# Mutating an antibody Fv against a phage gp6-like head-tail connector protein

The target is a phage gp6-like head-tail connector protein: MDELLKEFKARMKIYHSSEDDNLKMILAASKEEIQSLVGMFDLTEYPRGKELIFERGRYAYNDQLEYFYPNFQESILNISIDLMSAGEDNGN

The starting binder is an antibody Fv: VH: DVQLQESGPSLVKPSQTLSLTCSVTGDSIIFGMWSWIRKFPGNRLEYMGYVVFLGNTYYNPSLKSRISITRDTSKNQYYLDLNSVTTEDTATYYCANEMLGYWGQGTLVTVSA VL: DIVLTQSPATLSVTPGNSVSLSCRASQSVDDDLHWYQQKSHESPRLLIKYASLSMSGIPSRFSGSGSGTDFTLSINSVETEDFGMYFCQQSQQNPLTFGGGTKLEIK

Folding the sequences together gives this model.
Amino acid sequence: MDELLKEFKARMKIYHSSEDDNLKMILAASKEEIQSLVGMFDLTEYPRGKELIFERGRYAYNDQLEYFYPNFQESILNISIDLMSAGEDNGN
Amino acid sequence: DVQLQESGPSLVKPSQTLSLTCSVTGDSIIFGMWSWIRKFPGNRLEYMGYVVFLGNTYYNPSLKSRISITRDTSKNQYYLDLNSVTTEDTATYYCANEMLGYWGQGTLVTVSA
Amino acid sequence: DIVLTQSPATLSVTPGNSVSLSCRASQSVDDDLHWYQQKSHESPRLLIKYASLSMSGIPSRFSGSGSGTDFTLSINSVETEDFGMYFCQQSQQNPLTFGGGTKLEIK
Repeated sequence: MDELLKEFKARMKIYHSSEDDNLKMILAASKEEIQSLVGMFDLTEYPRGKELIFERGRYAYNDQLEYFYPNFQESILNISIDLMSAGEDNGN
Repeated sequence: DVQLQESGPSLVKPSQTLSLTCSVTGDSIIFGMWSWIRKFPGNRLEYMGYVVFLGNTYYNPSLKSRISITRDTSKNQYYLDLNSVTTEDTATYYCANEMLGYWGQGTLVTVSA
Repeated sequence: DIVLTQSPATLSVTPGNSVSLSCRASQSVDDDLHWYQQKSHESPRLLIKYASLSMSGIPSRFSGSGSGTDFTLSINSVETEDFGMYFCQQSQQNPLTFGGGTKLEIK
């Protein structure tokens, strides 16, 4: 969370620390939700998944979370298919 | 309130398939990461696998030739099948959405002739 | 697999005293480390997520700290209901793994 929060704040141009606890909670919820949609992935090796975590975080921070899924449903599906194909190679 | 409950046999013979059902109430299993976790005698916990949105699964490599996790969203249930069991599969089996803090009560399954 | 080593295996404490439980990962898990309590004949209870985020309803005497490979669960002023097993769990990579546990018992 600390490294993820640091990167998120930079992307959001948030230069103070007064909201850090709230931002950590938003990012934790975002990470859990995205992984519950597409499965677990390594944030350092799958930047498309990490970007999705950040986008959901941005929508939640701006009180627009109800628009996240409609705007990203195709991206979520494509990532799910990509990760499903990798899992089949592992003998699922 | 979200509740999970395991059901299935408490005694299974070696070489048979262990089949368990997790019934979920209070939330839909369409979304979420729905897991099976087991606890061996001696308090060792093992993560077995999960199923997520669209039915993607993950299986622990130690089990992947023997394990299958499936779901029926119309019944709000998900299932564990573990093939070719031995006495080493004797454990308490939990269904869980552990990152949300939801766990079933656990069911002891004994593998014995 | 990421191995989580918990120490000590057993920790005896007089109620009212404070304790620290250690969890060490074989490689960095960043802060993807979570703490569970399990009492006899009960299911695990999630206490702390992401090293330091307390779950709703968890007494304030429980706190977590650490990142990378070294993590600590602290219990200030242990109460009699706190005795039981404590497990750490990592979610940095599959397979998800648990530590071997620390038994907290009355001295």

Binder residues carry HC (heavy chain) or LC (light chain) and are numbered sequentially along each chain; unprefixed residues are the target's. Initially, HC covers a helix end and loop at Gln35 to Met40 and reaches Leu77, Ser80 and Met84. LC meets Met1, Ala28, Lys31, Glu32 and Met40.

All structures and binding effects here are computed predictions, not experimental findings. Each design is made from, and compared with, the template, meaning the best design so far.

## HC p.Leu54Arg

Problem: HC Leu54 rests against Leu77. Sort HC p.Leu54Arg into a predicted bin: stronger binder, weaker binder or no change.

Solution: No change, so the template stays. Arginine still touches Leu77, its aliphatic stem probably standing in for leucine.

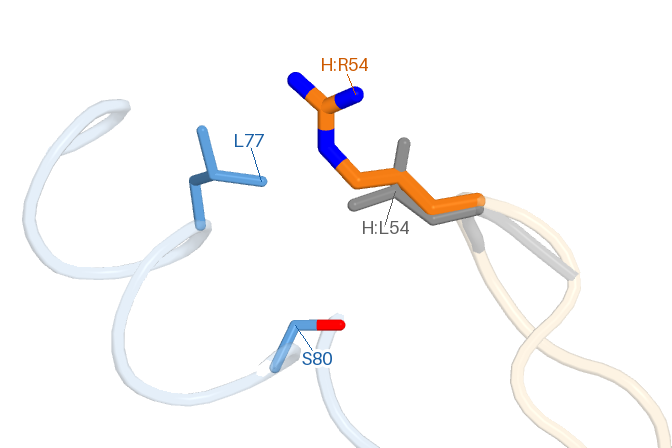
HC p.Leu54Arg, with the old side chain gray, the new one orange, and target Leu77 and Ser80 blue. Only one of the repeated predictions is pictured each time, with dashes for its possible hydrogen bonds; a bond that most other predictions lack is treated as absent in the text.

## HC p.Tyr50Gln and LC p.Asp32Glu

Problem: HC Tyr50 lies against Gly39 and Met40, hydrogen-bonding to the latter's backbone, while LC Asp32 forms a salt bridge with Lys31. How does this double mutant fare in the model?

Solution: Far worse. No reliable pose emerges, so new contacts cannot be read. Losing the ring or lengthening the acid could each be responsible.

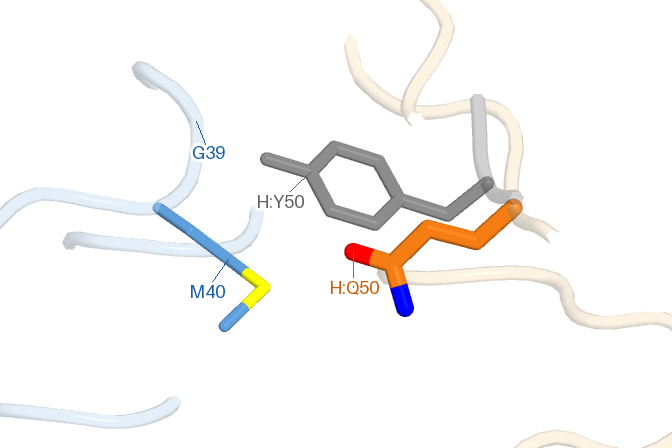
HC p.Tyr50Gln with target Gly39 and Met40.

## LC p.Asp31Ile

Problem: LC Asp31 touches Met1 and hydrogen-bonds to its backbone, but sits near the like-charged Asp2. Does isoleucine weaken or strengthen the predicted association?

Solution: Neither. Isoleucine keeps the Met1 contact, and relief from repulsion may offset the lost hydrogen bond.

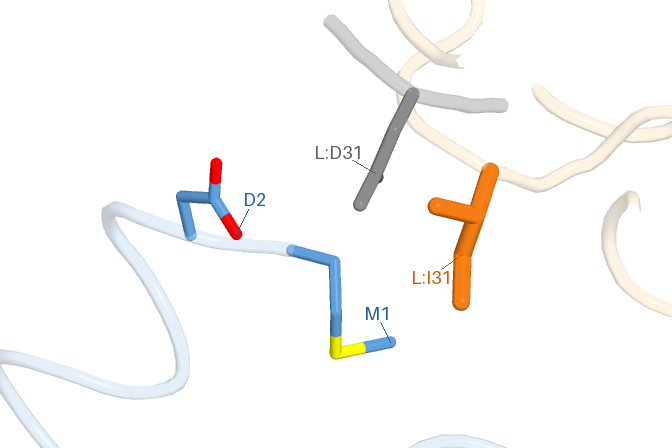
LC p.Asp31Ile with target Met1 and Asp2.

## HC p.Gly32Asp and HC p.Tyr58Thr

Problem: HC Gly32 grazes Ser36, and HC Tyr58 grazes Asn92. Assess whether these mutations damage predicted binding.

Solution: They do. HC Asp32 lies near Glu33, HC Thr58 has no lasting contact, and HC Phe53 loses its backbone hydrogen bond to Ser36. Packing on Gln35 and Leu37 also diminishes. Charge repulsion is plausible, though neither mutation is isolated.

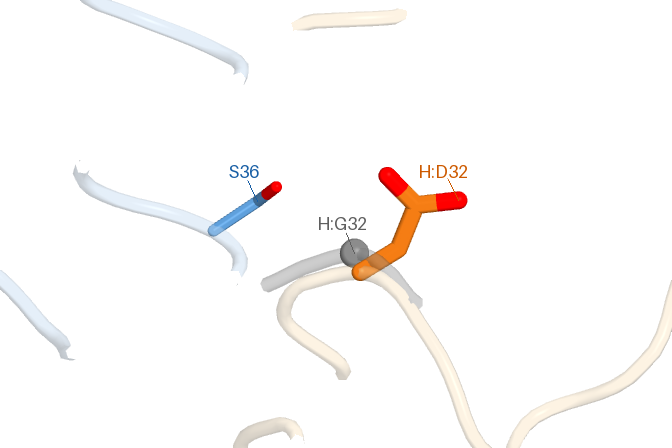
HC p.Gly32Asp with target Ser36.

## LC p.Asp31Ser and LC p.Tyr50Gln

Problem: LC Asp31 hydrogen-bonds to Met1. LC Tyr50 covers Met1, Ala28 and Glu32, hydrogen-bonding to the last. Suppose both mutations are introduced: what happens to binding?

Solution: It is predicted to weaken. LC Ser31 touches Met1 without the hydrogen bond, and LC Gln50 only skims Met1 and Ala28. Since LC position 31 tolerates isoleucine, the missing tyrosine is the likelier, though unproven, cause.

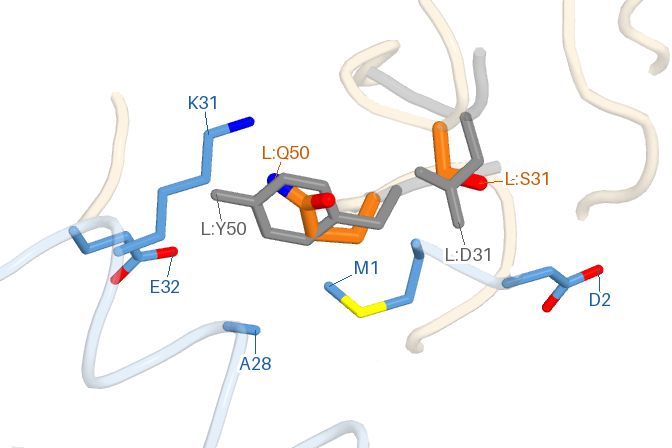
LC p.Tyr50Gln and LC p.Asp31Ser with target Met1, Asp2, Ala28, Lys31 and Glu32.

## HC p.Phe31Tyr

Problem: HC Phe31, in CDR-H1, leans on Leu37. Classify the tyrosine design's predicted binding as stronger, weaker or unchanged.

Solution: Unchanged. The more polar ring only brushes Leu37, suggesting that close packing here matters little.

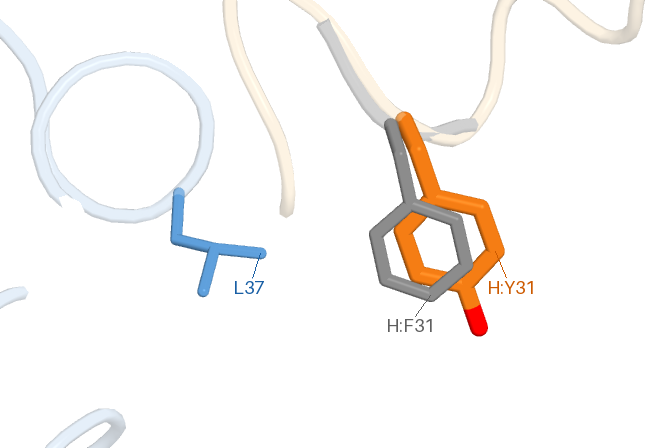
HC p.Phe31Tyr with target Leu37.

## LC p.Leu96Arg

Problem: LC Leu96, in CDR-L3, contacts Met40. How does arginine fare against the template?

Solution: About equally, by prediction. Its long stem probably replaces leucine against Met40. LC Asp31 and LC Tyr50 lose some contacts, without evident cost.

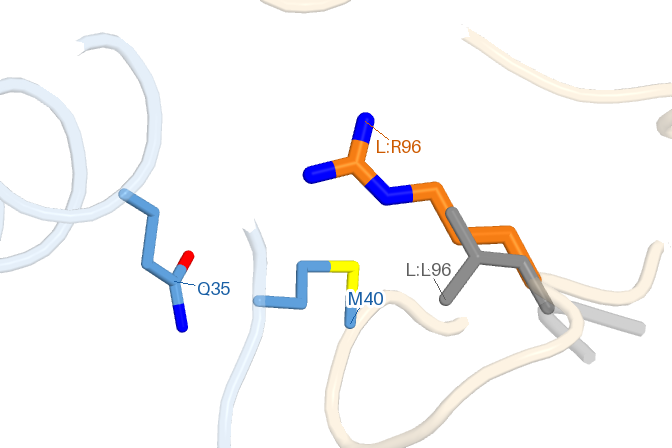
LC p.Leu96Arg with target Gln35 and Met40.

## HC p.Gly32Thr and HC p.Phe53Met

Problem: HC Gly32 grazes Ser36. HC Phe53 touches Leu37 and shares a backbone hydrogen bond with Ser36. Do these mutations weaken or strengthen the modelled association?

Solution: They weaken it. Both positions keep those contacts, but their neighbours shift: HC Phe31 leaves Leu37, HC Met33 leaves Gln35, and HC Val52 trades Gly39 for Leu37 and Val38. Either mutation might reseat the loops less favorably.

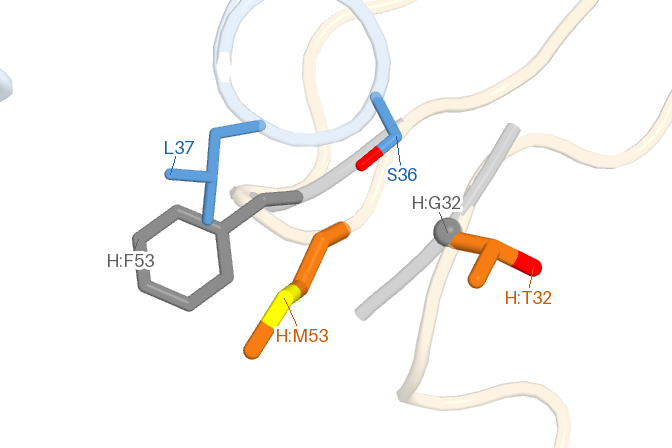
HC p.Phe53Met and HC p.Gly32Thr with target Ser36 and Leu37.

## LC p.Gln92Lys

Problem: LC Gln92, in CDR-L3, has no lasting target contact. Assess whether lysine damages binding.

Solution: It doesn't; predicted binding improves, and this design becomes the template. LC Lys92 lies against Asp42 and forms a salt bridge with it. The gain likely comes from giving this acidic loop residue a positive partner.

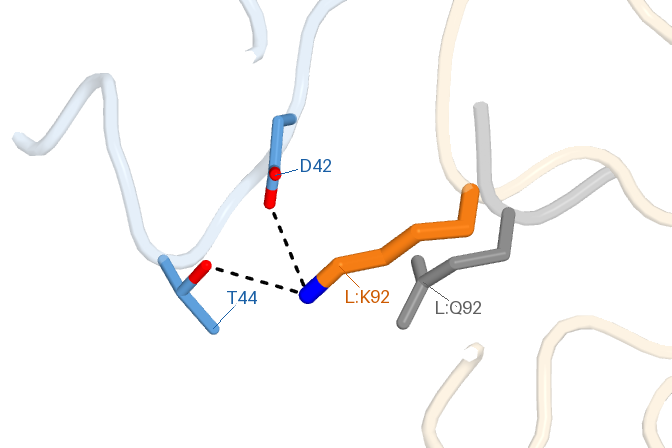
LC p.Gln92Lys with target Asp42 and Thr44.

## HC p.Phe53Tyr and LC p.Ser91Ala

Problem: In this template, HC Phe53 touches Leu37 and Tyr69 and keeps its backbone bond to Ser36. LC Ser91 skims Met40. What would these mutations do to binding?

Solution: Little change is predicted, so neither is kept. HC Tyr53 adds a hydrogen bond to Tyr69, and LC Ala91 still skims Met40. The new bond may merely repay the cost of taking the hydroxyls out of water.

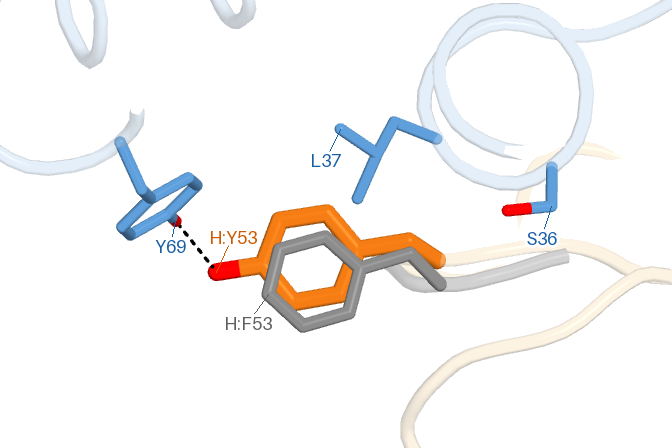
HC p.Phe53Tyr with target Ser36, Leu37 and Tyr69.

## HC p.Val52Ile

Problem: HC Val52, in CDR-H2, sits against Ser36 and Gly39. Which predicted bin suits isoleucine: stronger binder, weaker binder or no change?

Solution: Stronger binder, and the new template. HC Ile52 keeps Ser36, but it, HC Met33 and HC Tyr50 all leave Gly39, while LC Asn94 gains Met40. The extra carbon may reseat the interface, though the contacts don't clearly explain the gain.

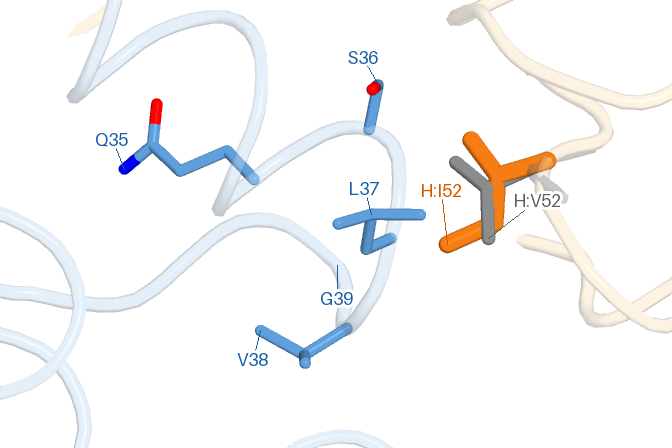
HC p.Val52Ile with target Gln35 through Gly39.

## LC p.Ser91Asp

Problem: LC Ser91 only just reaches Met40. How does an aspartate design fare by comparison?

Solution: About equally in the model, so the template stays. Aspartate makes fuller contact with Met40 while LC Asn94 loses its own, perhaps an even trade.

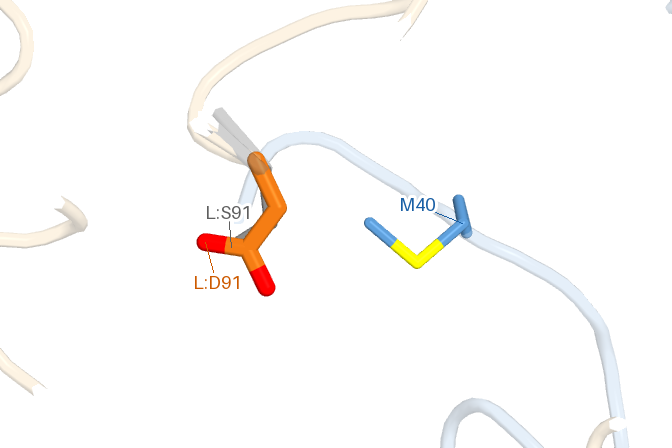
LC p.Ser91Asp with target Met40.

## HC p.Gly32Leu and HC p.Met99His

Problem: HC Gly32 grazes Ser36, and HC Met99, in CDR-H3, rests on Glu32. Does this pair weaken or strengthen the predicted association?

Solution: It weakens it. Both contacts persist and some appear elsewhere, but HC Met33 leaves Gln35 and LC Asn94 leaves Met40. Each design replacing HC Gly32 fares worse, suggesting a need for glycine's smallness or flexibility, although each carries another mutation.

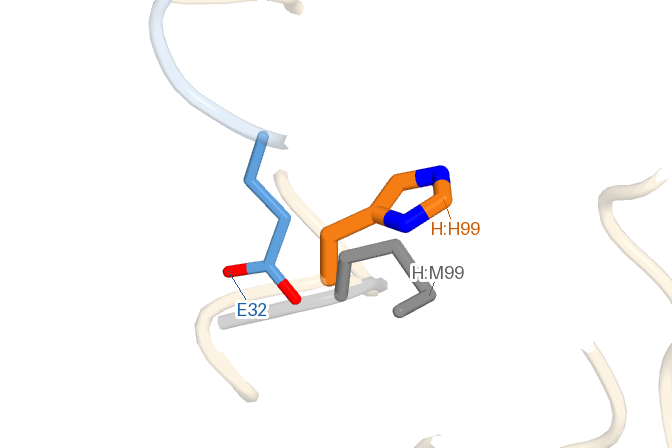
HC p.Met99His with target Glu32.

## LC p.Gln93Arg and LC p.Asn94Leu

Problem: In CDR-L3, LC Gln93 has no stable target partner and LC Asn94 touches Met40. Assess whether these mutations damage binding.

Solution: They don't; predicted binding improves, and both join the template. LC Arg93 forms salt bridges with Asp42 and Glu45, LC Leu94 offers Met40 a hydrophobic surface, and LC Tyr50 gains Lys31. Both substitutions seem chemically apt, but their shares cannot be separated.

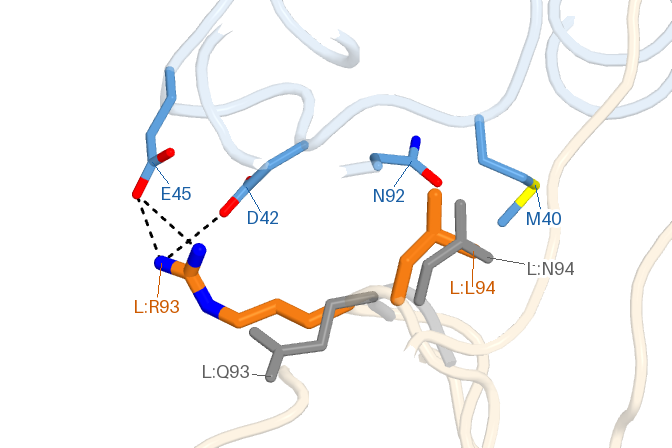
LC p.Asn94Leu and LC p.Gln93Arg with target Met40, Asp42, Glu45 and Asn92.

## HC p.Ile30Glu

Problem: HC Ile30, in CDR-H1, makes no persistent target contact. Suppose glutamate replaces it: what happens to predicted binding?

Solution: Little changes, and the template stays. Glutamate finds no partner either, so this position probably lies outside the interface.

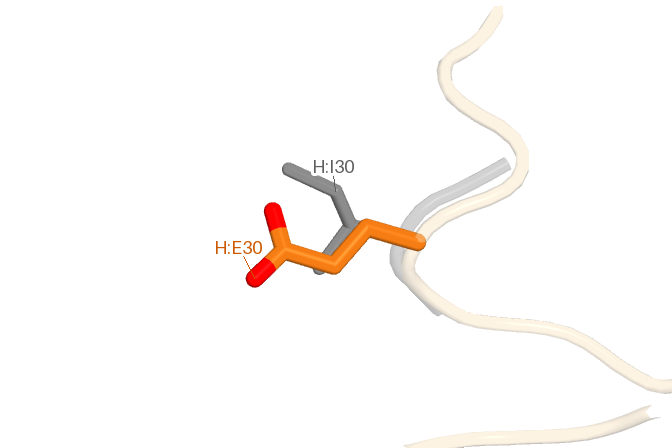
HC p.Ile30Glu, with no target residue near enough to draw.

## LC p.Asp32Asn

Problem: LC Asp32 forms a salt bridge with Lys31. Sort the asparagine design by predicted binding: stronger, weaker or unchanged.

Solution: Unchanged. Asparagine hydrogen-bonds to Lys31, suggesting that a neutral polar partner suffices. Elsewhere, LC Lys92 gains a hydrogen bond to Thr44, while LC Asp30 nears the like-charged Asp42.

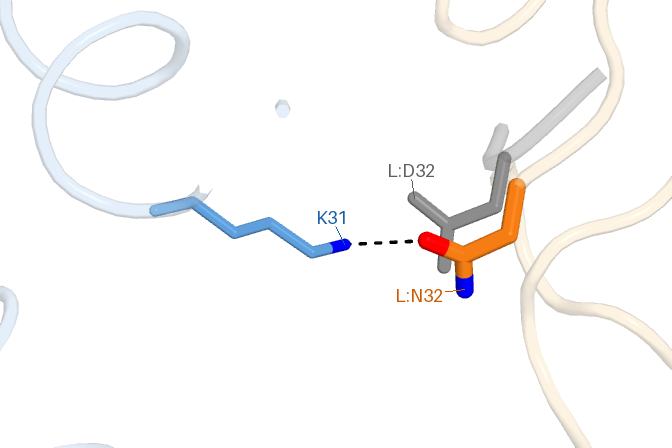
LC p.Asp32Asn with target Lys31.

## HC p.Met99Ala and LC p.Leu53Met

Problem: HC Met99 contacts Glu32, and LC Leu53, in CDR-L2, contacts Lys24. Briefly, how does this design fare?

Solution: About as well as the template, by prediction. HC Ala99 still touches Glu32, and LC Met53 spreads across Met1, Lys24 and Met25. The mutations may each be neutral, or may cancel.

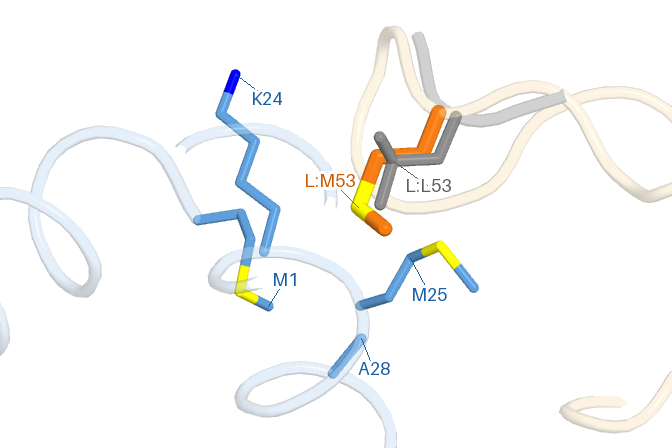
LC p.Leu53Met with target Met1, Lys24, Met25 and Ala28.

## HC p.Phe31Ile

Problem: HC Phe31 lies against Leu37. Does isoleucine weaken or strengthen the computed association?

Solution: Neither. Isoleucine keeps the Leu37 contact, so an aromatic ring appears unnecessary here.

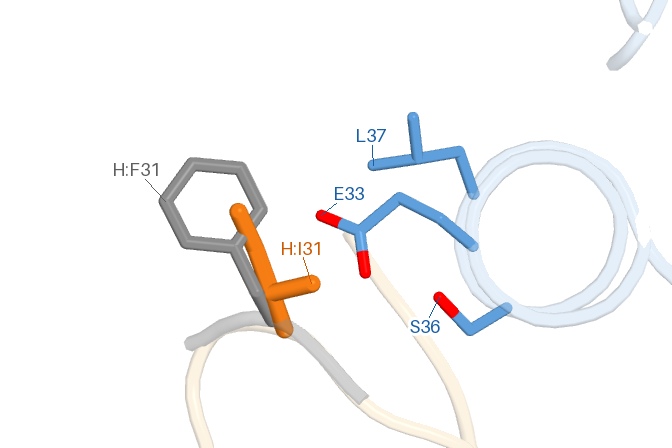
HC p.Phe31Ile with target Glu33, Ser36 and Leu37.

## What this target wants from a binder

The best design carries HC p.Val52Ile, LC p.Gln92Lys, LC p.Gln93Arg and LC p.Asn94Leu. It is predicted to bind far better than the start, with a confidently modelled interface.

Its sequence is: VH: DVQLQESGPSLVKPSQTLSLTCSVTGDSIIFGMWSWIRKFPGNRLEYMGYVIFLGNTYYNPSLKSRISITRDTSKNQYYLDLNSVTTEDTATYYCANEMLGYWGQGTLVTVSA VL: DIVLTQSPATLSVTPGNSVSLSCRASQSVDDDLHWYQQKSHESPRLLIKYASLSMSGIPSRFSGSGSGTDFTLSINSVETEDFGMYFCQQSKRLPLTFGGGTKLEIK

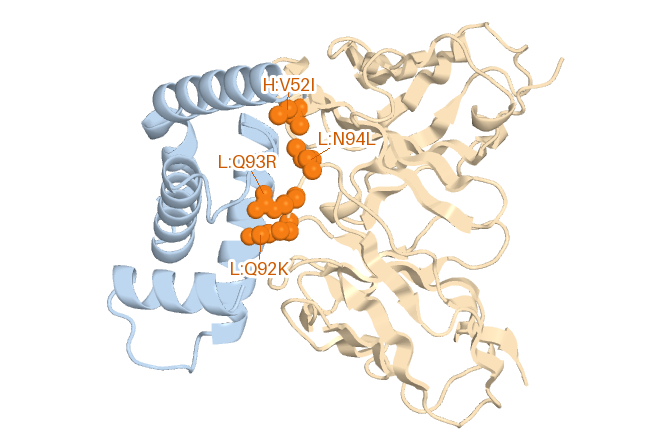
The final complex, with the target pale blue, the binder pale orange and side chains that differ from the start as orange spheres.

The predictions favor positive side chains at LC 92 and 93, facing the acidic loop at Asp42 and Glu45. They also favor hydrophobic cover from Ser36 to Met40, with isoleucine at HC 52 and leucine at LC 94, although the LC 93 and 94 mutations are only tested together.

Aromatic residues carry much of the remaining interface: HC Tyr50 on Met40, HC Phe53 on Leu37 and Tyr69, and LC Tyr50 on Met1 and the helix around Glu32. HC 30, 31 and 54 and LC 31, 32, 91 and 96 tolerate the single mutations tried, without gain.

The predictions caution against replacing HC Gly32 or exchanging either chain's Tyr50 for glutamine, though that evidence comes entirely from paired mutations.